A phenylalanine on a helix is the landmark of this site, a greasy ring set among acidic side chains, with a strand running nearby. It belongs to a DUF2007 domain-containing protein from Bacteroidota, and the binder designed against it was a 122-residue nanobody.

Target, possibly one domain of the full protein: MKKQDLVCVFKGDAFEAEVVKARLESEGILAMIMNHSMSAIFSTYTATTGPICVMVNQQDEQLAKQILEDK

Starting nanobody: QVQLVESGGGLVQPGGSLRLSCAASGFPISRYITGWYRQAPGKQRELVARFAADTPEEYADSVKGRFTISGDNAKNTVYLQMNSLKPEDTAVYYCNAQRLGGVGDPGSESYWGQGTQVTVSS

A model of the two together, with the target as the first chain:
């Protein structure tokens, strides 16, 4: 997935980002957390400082925003 | 018409336990990040514990192993079980519910209860 095809639909802390990712994936939208350490199970890298983005494909941007605005 | 009502605070000796309750109305707790914050006199409000449905809970380091956050969707209520209480746990405890908004939407909503006093003293 090329970086230029991804858009940030949420910024927040690591806990908030995981909540948002789970919500989007439950609706069938592939989401990625920038600076997320899921692929580092055998490494000590963890980047939780500063804003963390939840990224989606550009084609999913509007649906993702709608889902996050729905209650 | 969102409302959060805390209860369960009080005076307790060190080593004791308390259970705080936060009854929510106007929204289902399963759709919000809900949690507990506390503020001691002269200090800034700090996170104690929070959770959202189907995600692991988050705790402040100072309370891990002693406090447990939980929810009862049928009663639309969030709880904080506080065990092994210490004098430094003395504070007003606030319930919070937060709806997250996306980038470019300032409409993350954050609602607070009135607070309940917890005092841990000999």
């Amino acid at each position: 997935m090329k970086k230029q095809d991804l858009v940030c639909v949420f910024k927040g802390d690591a806990f908030e980002a995981e909540v948002v990712k789970a919500r989007l994936e439950s609706e069938g939208i592939l989401a990625m957390i920038m600076n997320h350490s899921m692929s580092a199970i055998f490494s000590t890298y963890t980047a939780t400082t500063g804003p963390i983005c939840v990224m989606v494909n550009q084609q999913d941007e509007q649906l993702a925003k709608q889902i996050l605005e729905d209650k | 018409q969102v409302q959060l009502v805390e209860s369960g605070g009080g005076l307790v000796q060190p080593g004791g336990s308390l259970r705080l309750s936060c009854a929510a109305s106007g929204f289902p707790i399963s759709r919000y990040i809900t949690g507990w914050y506390r503020q001691a006199p002269g200090k800034q409000r700090e996170l104690v514990a929070r959770f959202a449905a189907d995600t692991p809970e988050e705790y402040a380091d100072s309370v891990k192993g002693r406090f447990t956050i939980s929810g009862d969707n049928a009663k639309n209520t969030v709880y904080l079980q506080m065990n092994s209480l210490k004098p430094e746990d003395t504070a007003v405890y606030y319930c919070n519910a937060q709806r997250l908004g996306g980038v470019g939407d300032p409409g993350s909503e954050s609602y607070w209860g009135q607070g309940t006093q917890v005092t841990v003293s000999s």

Every structure and every change in binding described here was computed, and none was measured. Residues are numbered straight along each sequence, without an antibody numbering scheme.

In the starting model, the nanobody's CDR1 and CDR2 loops gathered around that ring, Phe15, and nearby Val19. CDR3 reached the target's strand at Cys8 to Phe10 and its last residue, Lys71. Each candidate was made from the best design so far, the parent, and compared with it.

The first candidate changed arginine 99 to tyrosine and leucine 100 to methionine in CDR3, and was predicted to be a weaker binder. Arg99 had rested against the target's Lys71 despite their shared positive charge, and Leu100 against Phe10 and Glu16. The candidate had no reliable docked structure, so neither mutation could be singled out.

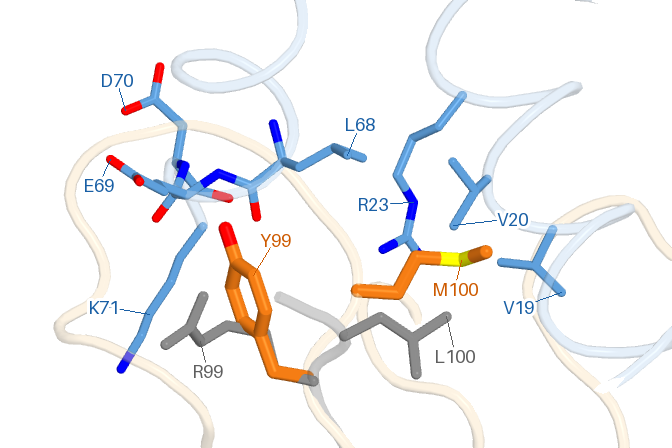
Arginine 99 to tyrosine and leucine 100 to methionine near the target's Val19, Val20 and Lys71, with old side chains gray, new ones orange and target residues blue. Each close-up shows one of several predicted models, with close polar atoms joined by dashes; the text goes by what most predictions agree on, which may be fewer bonds.

With arginine 31 to threonine in CDR1 and glutamine 98 to tyrosine in CDR3, the modelled nanobody held the target about as firmly. Thr31 only grazed the target's Arg23 and Lys71, giving up arginine's hydrogen bond to the Lys71 backbone. Tyr98 kept glutamine's hydrogen bond to Glu16 and added packing against it. A loss and a gain may have cancelled, and the parent stayed.

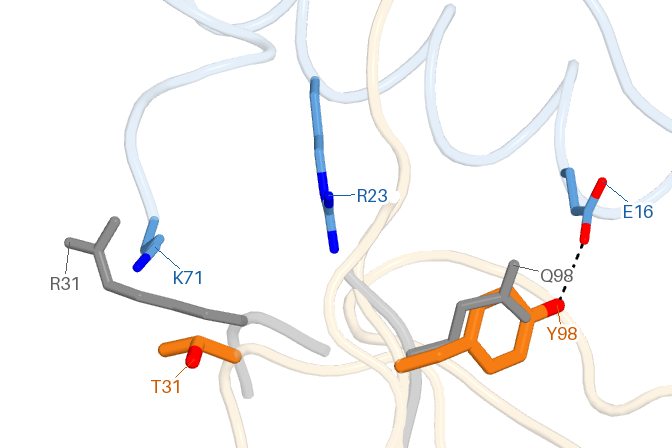
Arginine 31 to threonine and glutamine 98 to tyrosine, with the target's Glu16, Arg23 and Lys71.

Glycine 102 to methionine with aspartate 105 to glutamate, both in CDR3, was probably a neutral change in predicted binding. Gly102 had skimmed the target's Val9 and Leu68, whereas Met102 lay against Glu69. Glu105 escaped aspartate's unfavorable closeness to Glu69, but the nanobody's Glu109 lost its salt bridge to Lys71, perhaps offsetting those gains.

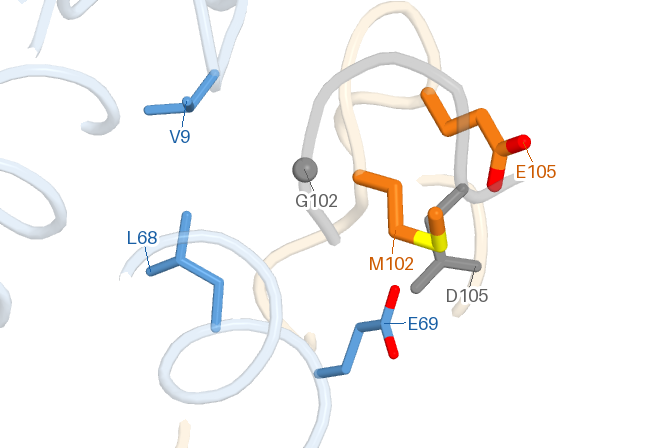
Glycine 102 to methionine and aspartate 105 to glutamate, with the target's Val9, Leu68 and Glu69.

Swapped into the parent, leucine 100 to asparagine and glutamate 109 to isoleucine impaired predicted binding. No dependable pose emerged. The pair put a polar group where leucine had met the target's Phe10 and removed the charge that had paired with Lys71, and either could have been costly.

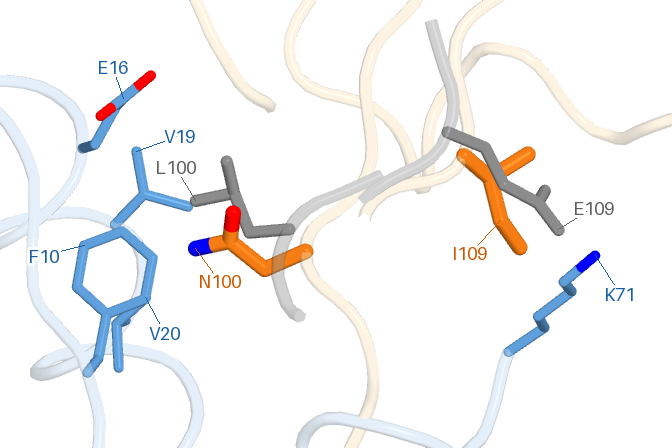
Leucine 100 to asparagine and glutamate 109 to isoleucine, with the target's Phe10, Glu16 and Lys71.

Phenylalanine 51 to arginine in CDR2, together with glycine 102 to proline, gave a stronger predicted binder. Position 51 only brushed the target's Phe15, before and after. Pro102, however, settled against Lys65, Leu68 and Glu69 on a target helix. Proline offers a compact nonpolar ring and stiffens a loop, making it the likelier contributor, though it was not tested alone. Both mutations entered the new parent.

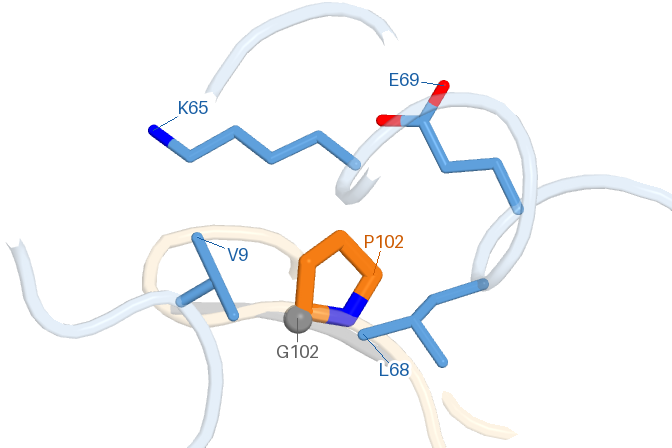
Glycine 102 to proline, with the target's Val9, Lys65, Leu68 and Glu69.

With alanine 52 to aspartate in CDR2 and proline 102 to alanine, the nanobody was expected to hold the target far less firmly. It could not be placed with confidence. Ala52 had sat on the target's Val19, an unwelcoming surface for a charge, while alanine at 102 gave up the ring that had met Leu68 and its neighbors.

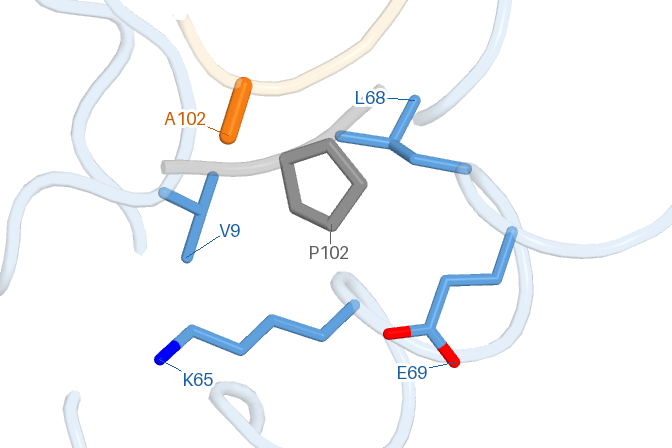
Proline 102 to alanine, with the target's Lys65, Leu68 and Glu69.

Arginine 51 to tryptophan with valine 103 to leucine was probably a much worse binder, by the prediction. Arg51 had been marginal to the interface, but Val103 in CDR3 had lain along the target's Cys8 to Lys11, with a backbone-to-backbone hydrogen bond to Val9. Valine suits strand-like geometry better than leucine, but with no trustworthy pose, the bulky tryptophan remained a suspect too.

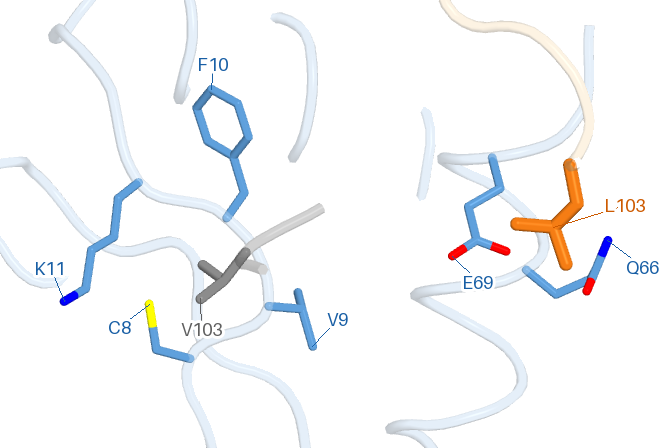
Valine 103 to leucine, with the target's Cys8, Val9, Phe10 and Lys11.

Introducing arginine 31 to leucine and arginine 50 to glutamine sharply reduced predicted binding. In CDR2, Arg50 had formed salt bridges with the target's Asp13 and Glu16 while leaning on Phe15, and Arg31 had hydrogen-bonded to the Lys71 backbone. Glutamine cannot form salt bridges, nor can leucine's side chain donate a hydrogen bond. The candidate's position was left unresolved.

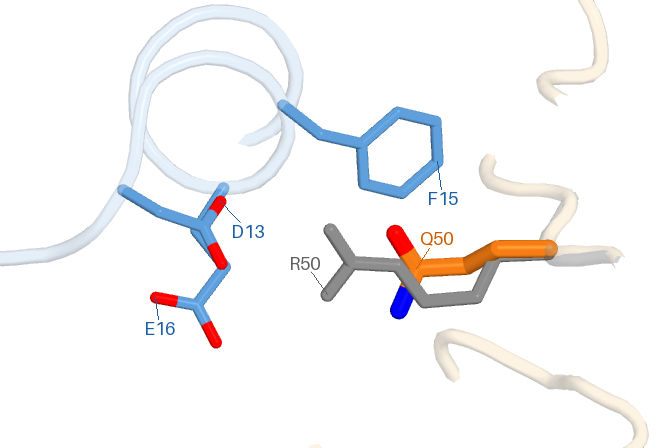
Arginine 50 to glutamine, with the target's Asp13, Phe15 and Glu16.

The candidate carrying arginine 50 to lysine and leucine 100 to valine was a far weaker binder in the model. It too lacked a credible pose, despite the conservative chemistry. Lysine keeps the charge but lacks arginine's broad tip for spanning the target's Asp13 and Glu16. Valine is shorter than leucine, which had reached Phe10, Glu16 and Val20. Shape probably mattered at one position or both.

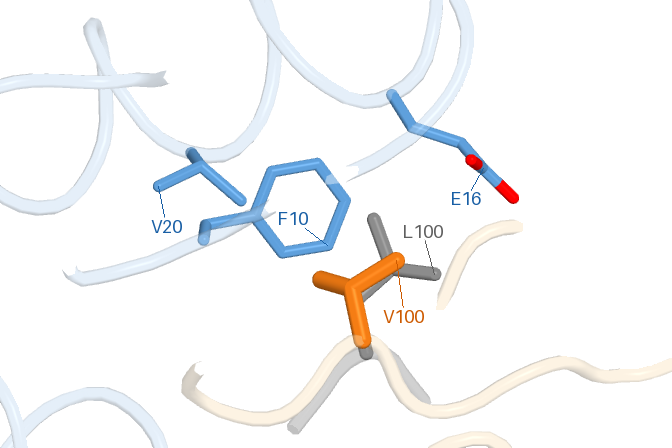
Leucine 100 to valine, with the target's Phe10, Glu16 and Val20.

With proline 56 to isoleucine in CDR2 and glutamate 109 to aspartate, the predicted hold loosened. Ile56 pressed on the target's Phe15 and Val19, where proline had only grazed Phe15, but the nanobody's Thr55 lost those same contacts. Asp109, one carbon shorter than glutamate, no longer bridged to Lys71. The candidate seemed to have traded one contact for another while losing a charge pair.

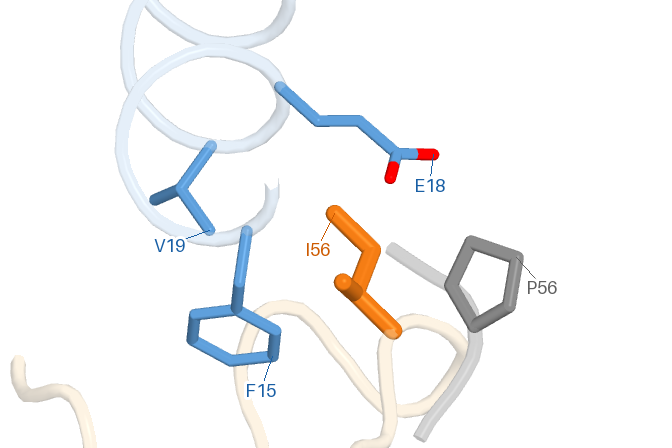
Proline 56 to isoleucine, with the target's Phe15, Glu18 and Val19.

Serine 110 to asparagine, in CDR3, was probably neutral for computed binding. Neither small polar residue made lasting contact with the target, and the parent was kept.

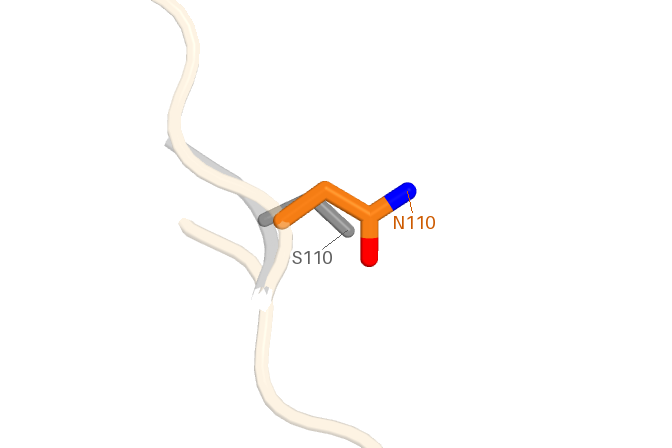
Serine 110 to asparagine, with no target residue close enough to draw.

Swapped in alone, leucine 100 to tryptophan weakened predicted binding. The large ring kept contact with the target's Phe10 and Val20 and reached Val19 and Leu68, but left Glu16. The nanobody's Arg50 also lost its salt bridge to Glu16, suggesting that the extra bulk disturbed the neighboring polar contacts.

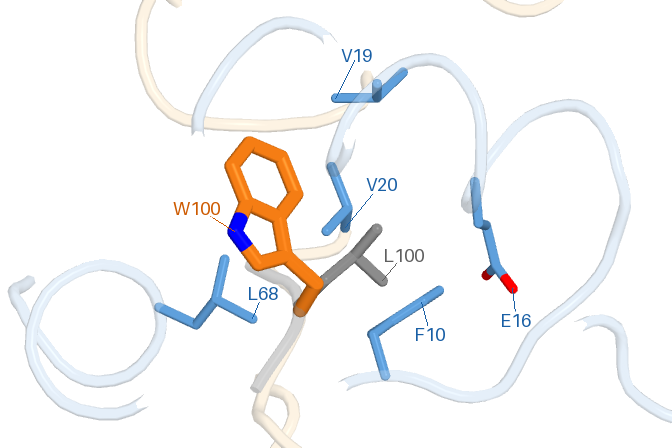
Leucine 100 to tryptophan, with the target's Phe10, Glu16, Val19, Val20 and Leu68.

Glutamine 98 to tyrosine, this time with glycine 101 to valine, made a stronger binder in the model. In this parent Gln98 scarcely reached the target's Glu16, whereas Tyr98 both hydrogen-bonded to it and lay against it. Val101 only brushed Phe10, where glycine had brushed Phe10 and Leu68. The contacts pointed to tyrosine, although valine may have steadied the loop. Both were carried forward.

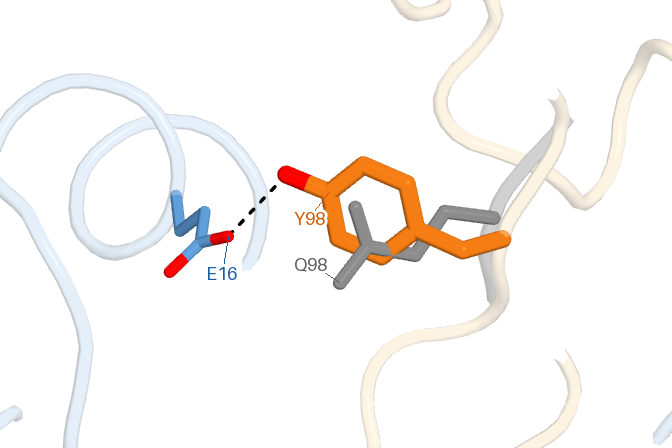
Glutamine 98 to tyrosine, with the target's Glu16.

With tyrosine 32 to tryptophan in CDR1, the nanobody was predicted to grip the target more firmly. Neither ring made steady contact with the target, so the contacts did not explain the gain. This candidate became the parent.

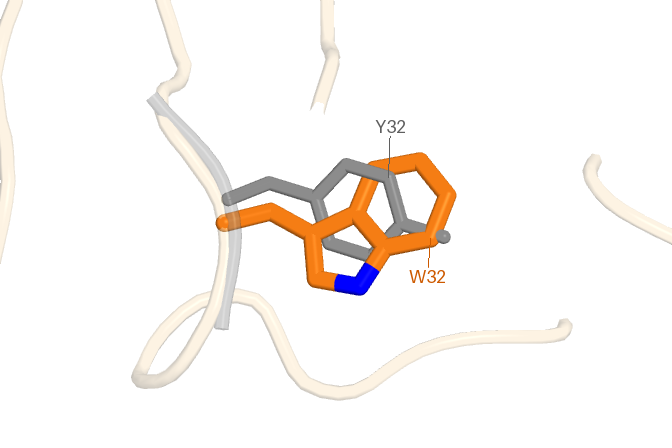
Tyrosine 32 to tryptophan, with no target residue close enough to draw.

Isoleucine 33 to methionine with leucine 100 to glutamate was probably far worse, going by predicted binding. No convincing complex was found. Ile33, in CDR1, had rested on the target's Phe15, and Leu100 by now touched Phe10, Glu16, Val19 and Val20. A negative charge among nonpolar residues and beside Glu16 was a plausible cause, though methionine may have contributed.

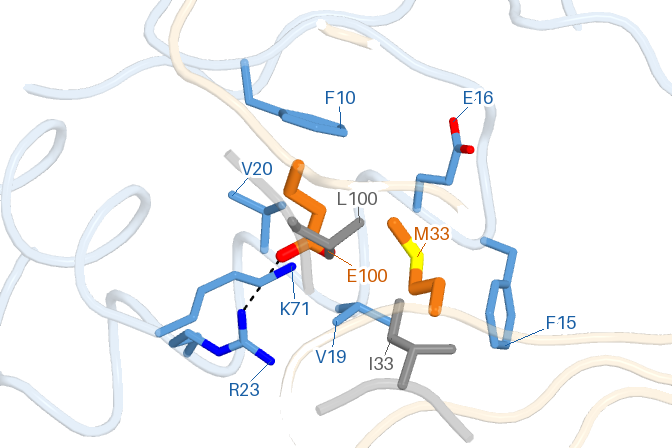
Isoleucine 33 to methionine and leucine 100 to glutamate, with the target's Phe10, Phe15, Glu16, Val19 and Val20.

On its own, arginine 99 to threonine boosted predicted binding. Arg99 had held its positive charge against the target's Lys71, and Thr99 made no lasting target contact. Relief from that repulsion apparently outweighed the lost packing, and threonine joined the parent.

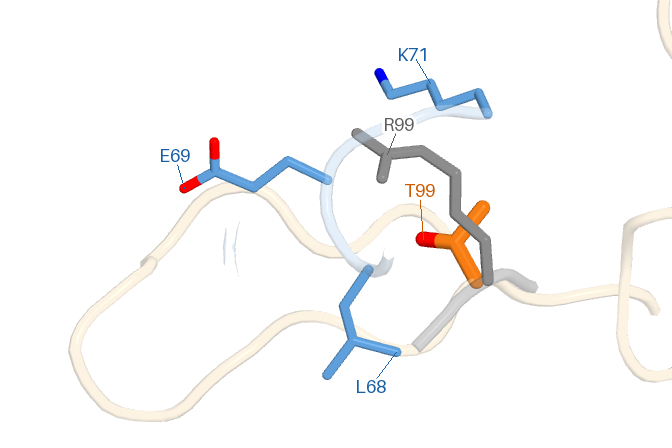
Arginine 99 to threonine, with the target's Leu68, Glu69 and Lys71.

As a variant of that parent, valine 103 to proline with glutamate 109 to glutamine was a weaker predicted binder. Pro103, which has no backbone NH to donate, lost the hydrogen bond to the target's Val9 and the packing along the strand. Uncharged Gln109 lost the salt bridge to Lys71. A new contact between the nanobody's Ile33 and the target's Val19 apparently did not compensate.

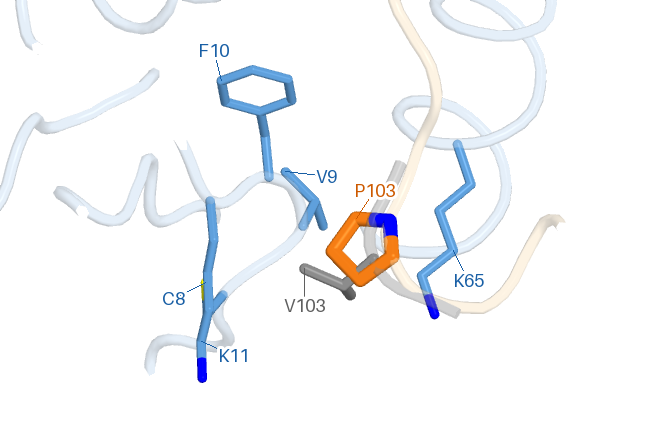
Valine 103 to proline, with the target's Cys8, Val9, Phe10 and Lys11.

With tyrosine 98 to leucine, the modelled nanobody held the target less firmly. Leu98 still lay against the target's Glu16 but could not hydrogen-bond to it, and the nanobody's Ile33 picked up contacts with Glu16 and Val19. This single mutation suggested that packing alone was not enough at position 98, and that tyrosine's hydroxyl mattered.

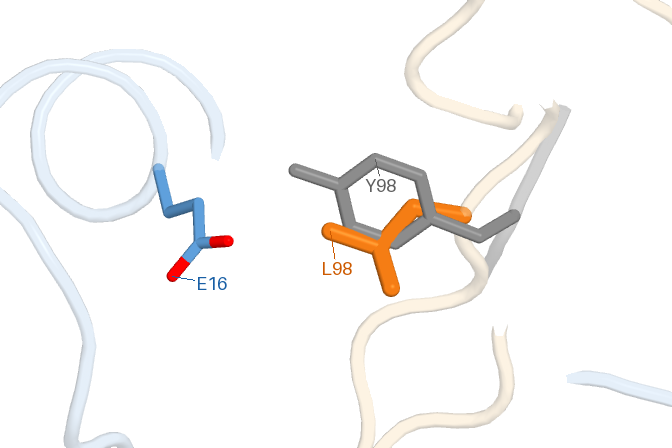
Tyrosine 98 to leucine, with the target's Glu16.

Arginine 51 back to phenylalanine, with threonine 55 to valine in CDR2, probably left predicted binding unchanged. Val55 covered the target's Phe15, Glu18 and Val19 just as the similarly shaped threonine had, and the nanobody's Ala52 gained contact with Phe15. Position 51 stayed peripheral, consistent with Pro102 having driven the earlier gain. The parent was retained.

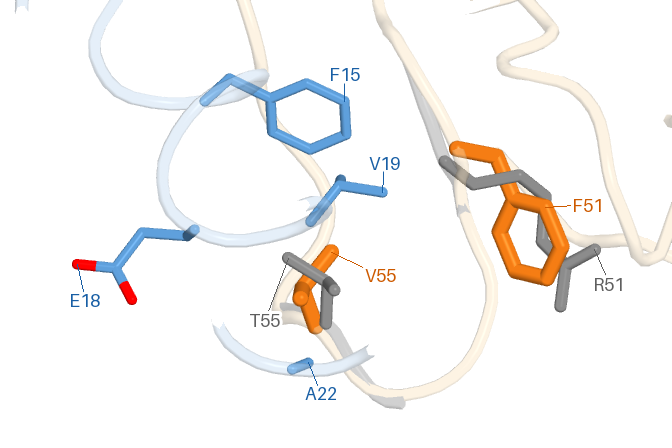
Threonine 55 to valine and arginine 51 to phenylalanine, with the target's Phe15, Glu18, Val19 and Ala22.

The best design was therefore the parent established by arginine 99 to threonine, carrying Trp32, Arg51, Tyr98, Thr99, Val101 and Pro102. It was predicted to bind far better than the starting nanobody, with moderate confidence in its modelled interface.

Final nanobody: QVQLVESGGGLVQPGGSLRLSCAASGFPISRWITGWYRQAPGKQRELVARRAADTPEEYADSVKGRFTISGDNAKNTVYLQMNSLKPEDTAVYYCNAYTLVPVGDPGSESYWGQGTQVTVSS

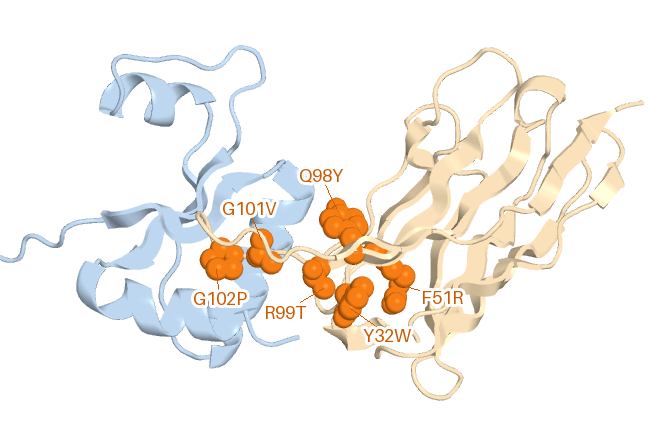
The final complex, with the target pale blue, the nanobody pale orange and side chains that differ from the start as orange spheres.

Against this target, the predictions favored close nonpolar packing with precisely placed polar partners. The target's Phe15 and Val19 took compact side chains such as the nanobody's Ile33, Ala52 and Thr55, with valine apparently tolerated at 55. Its acidic Asp13 and Glu16 suited arginine at 50, and Glu16 also suited a hydrogen-bonding tyrosine at 98. Leucine at 100 fitted the patch around Phe10 and Val20, valine at 103 paired with the strand, and proline at 102 met the helix at Leu68. The target's Lys71 was best served by a full-length glutamate at 109 and an uncharged threonine at 99. Tryptophan at 32 was favored without steady target contact.

The predictions argued against a positive charge at 99, extra bulk at 100 and a purely nonpolar side chain at 98. More tentatively, because those mutations came in pairs, they discouraged charge against the nonpolar patches, shorter or polar replacements for Leu100, and anything that gave up the salt bridges or the backbone hydrogen bond to the target's Val9.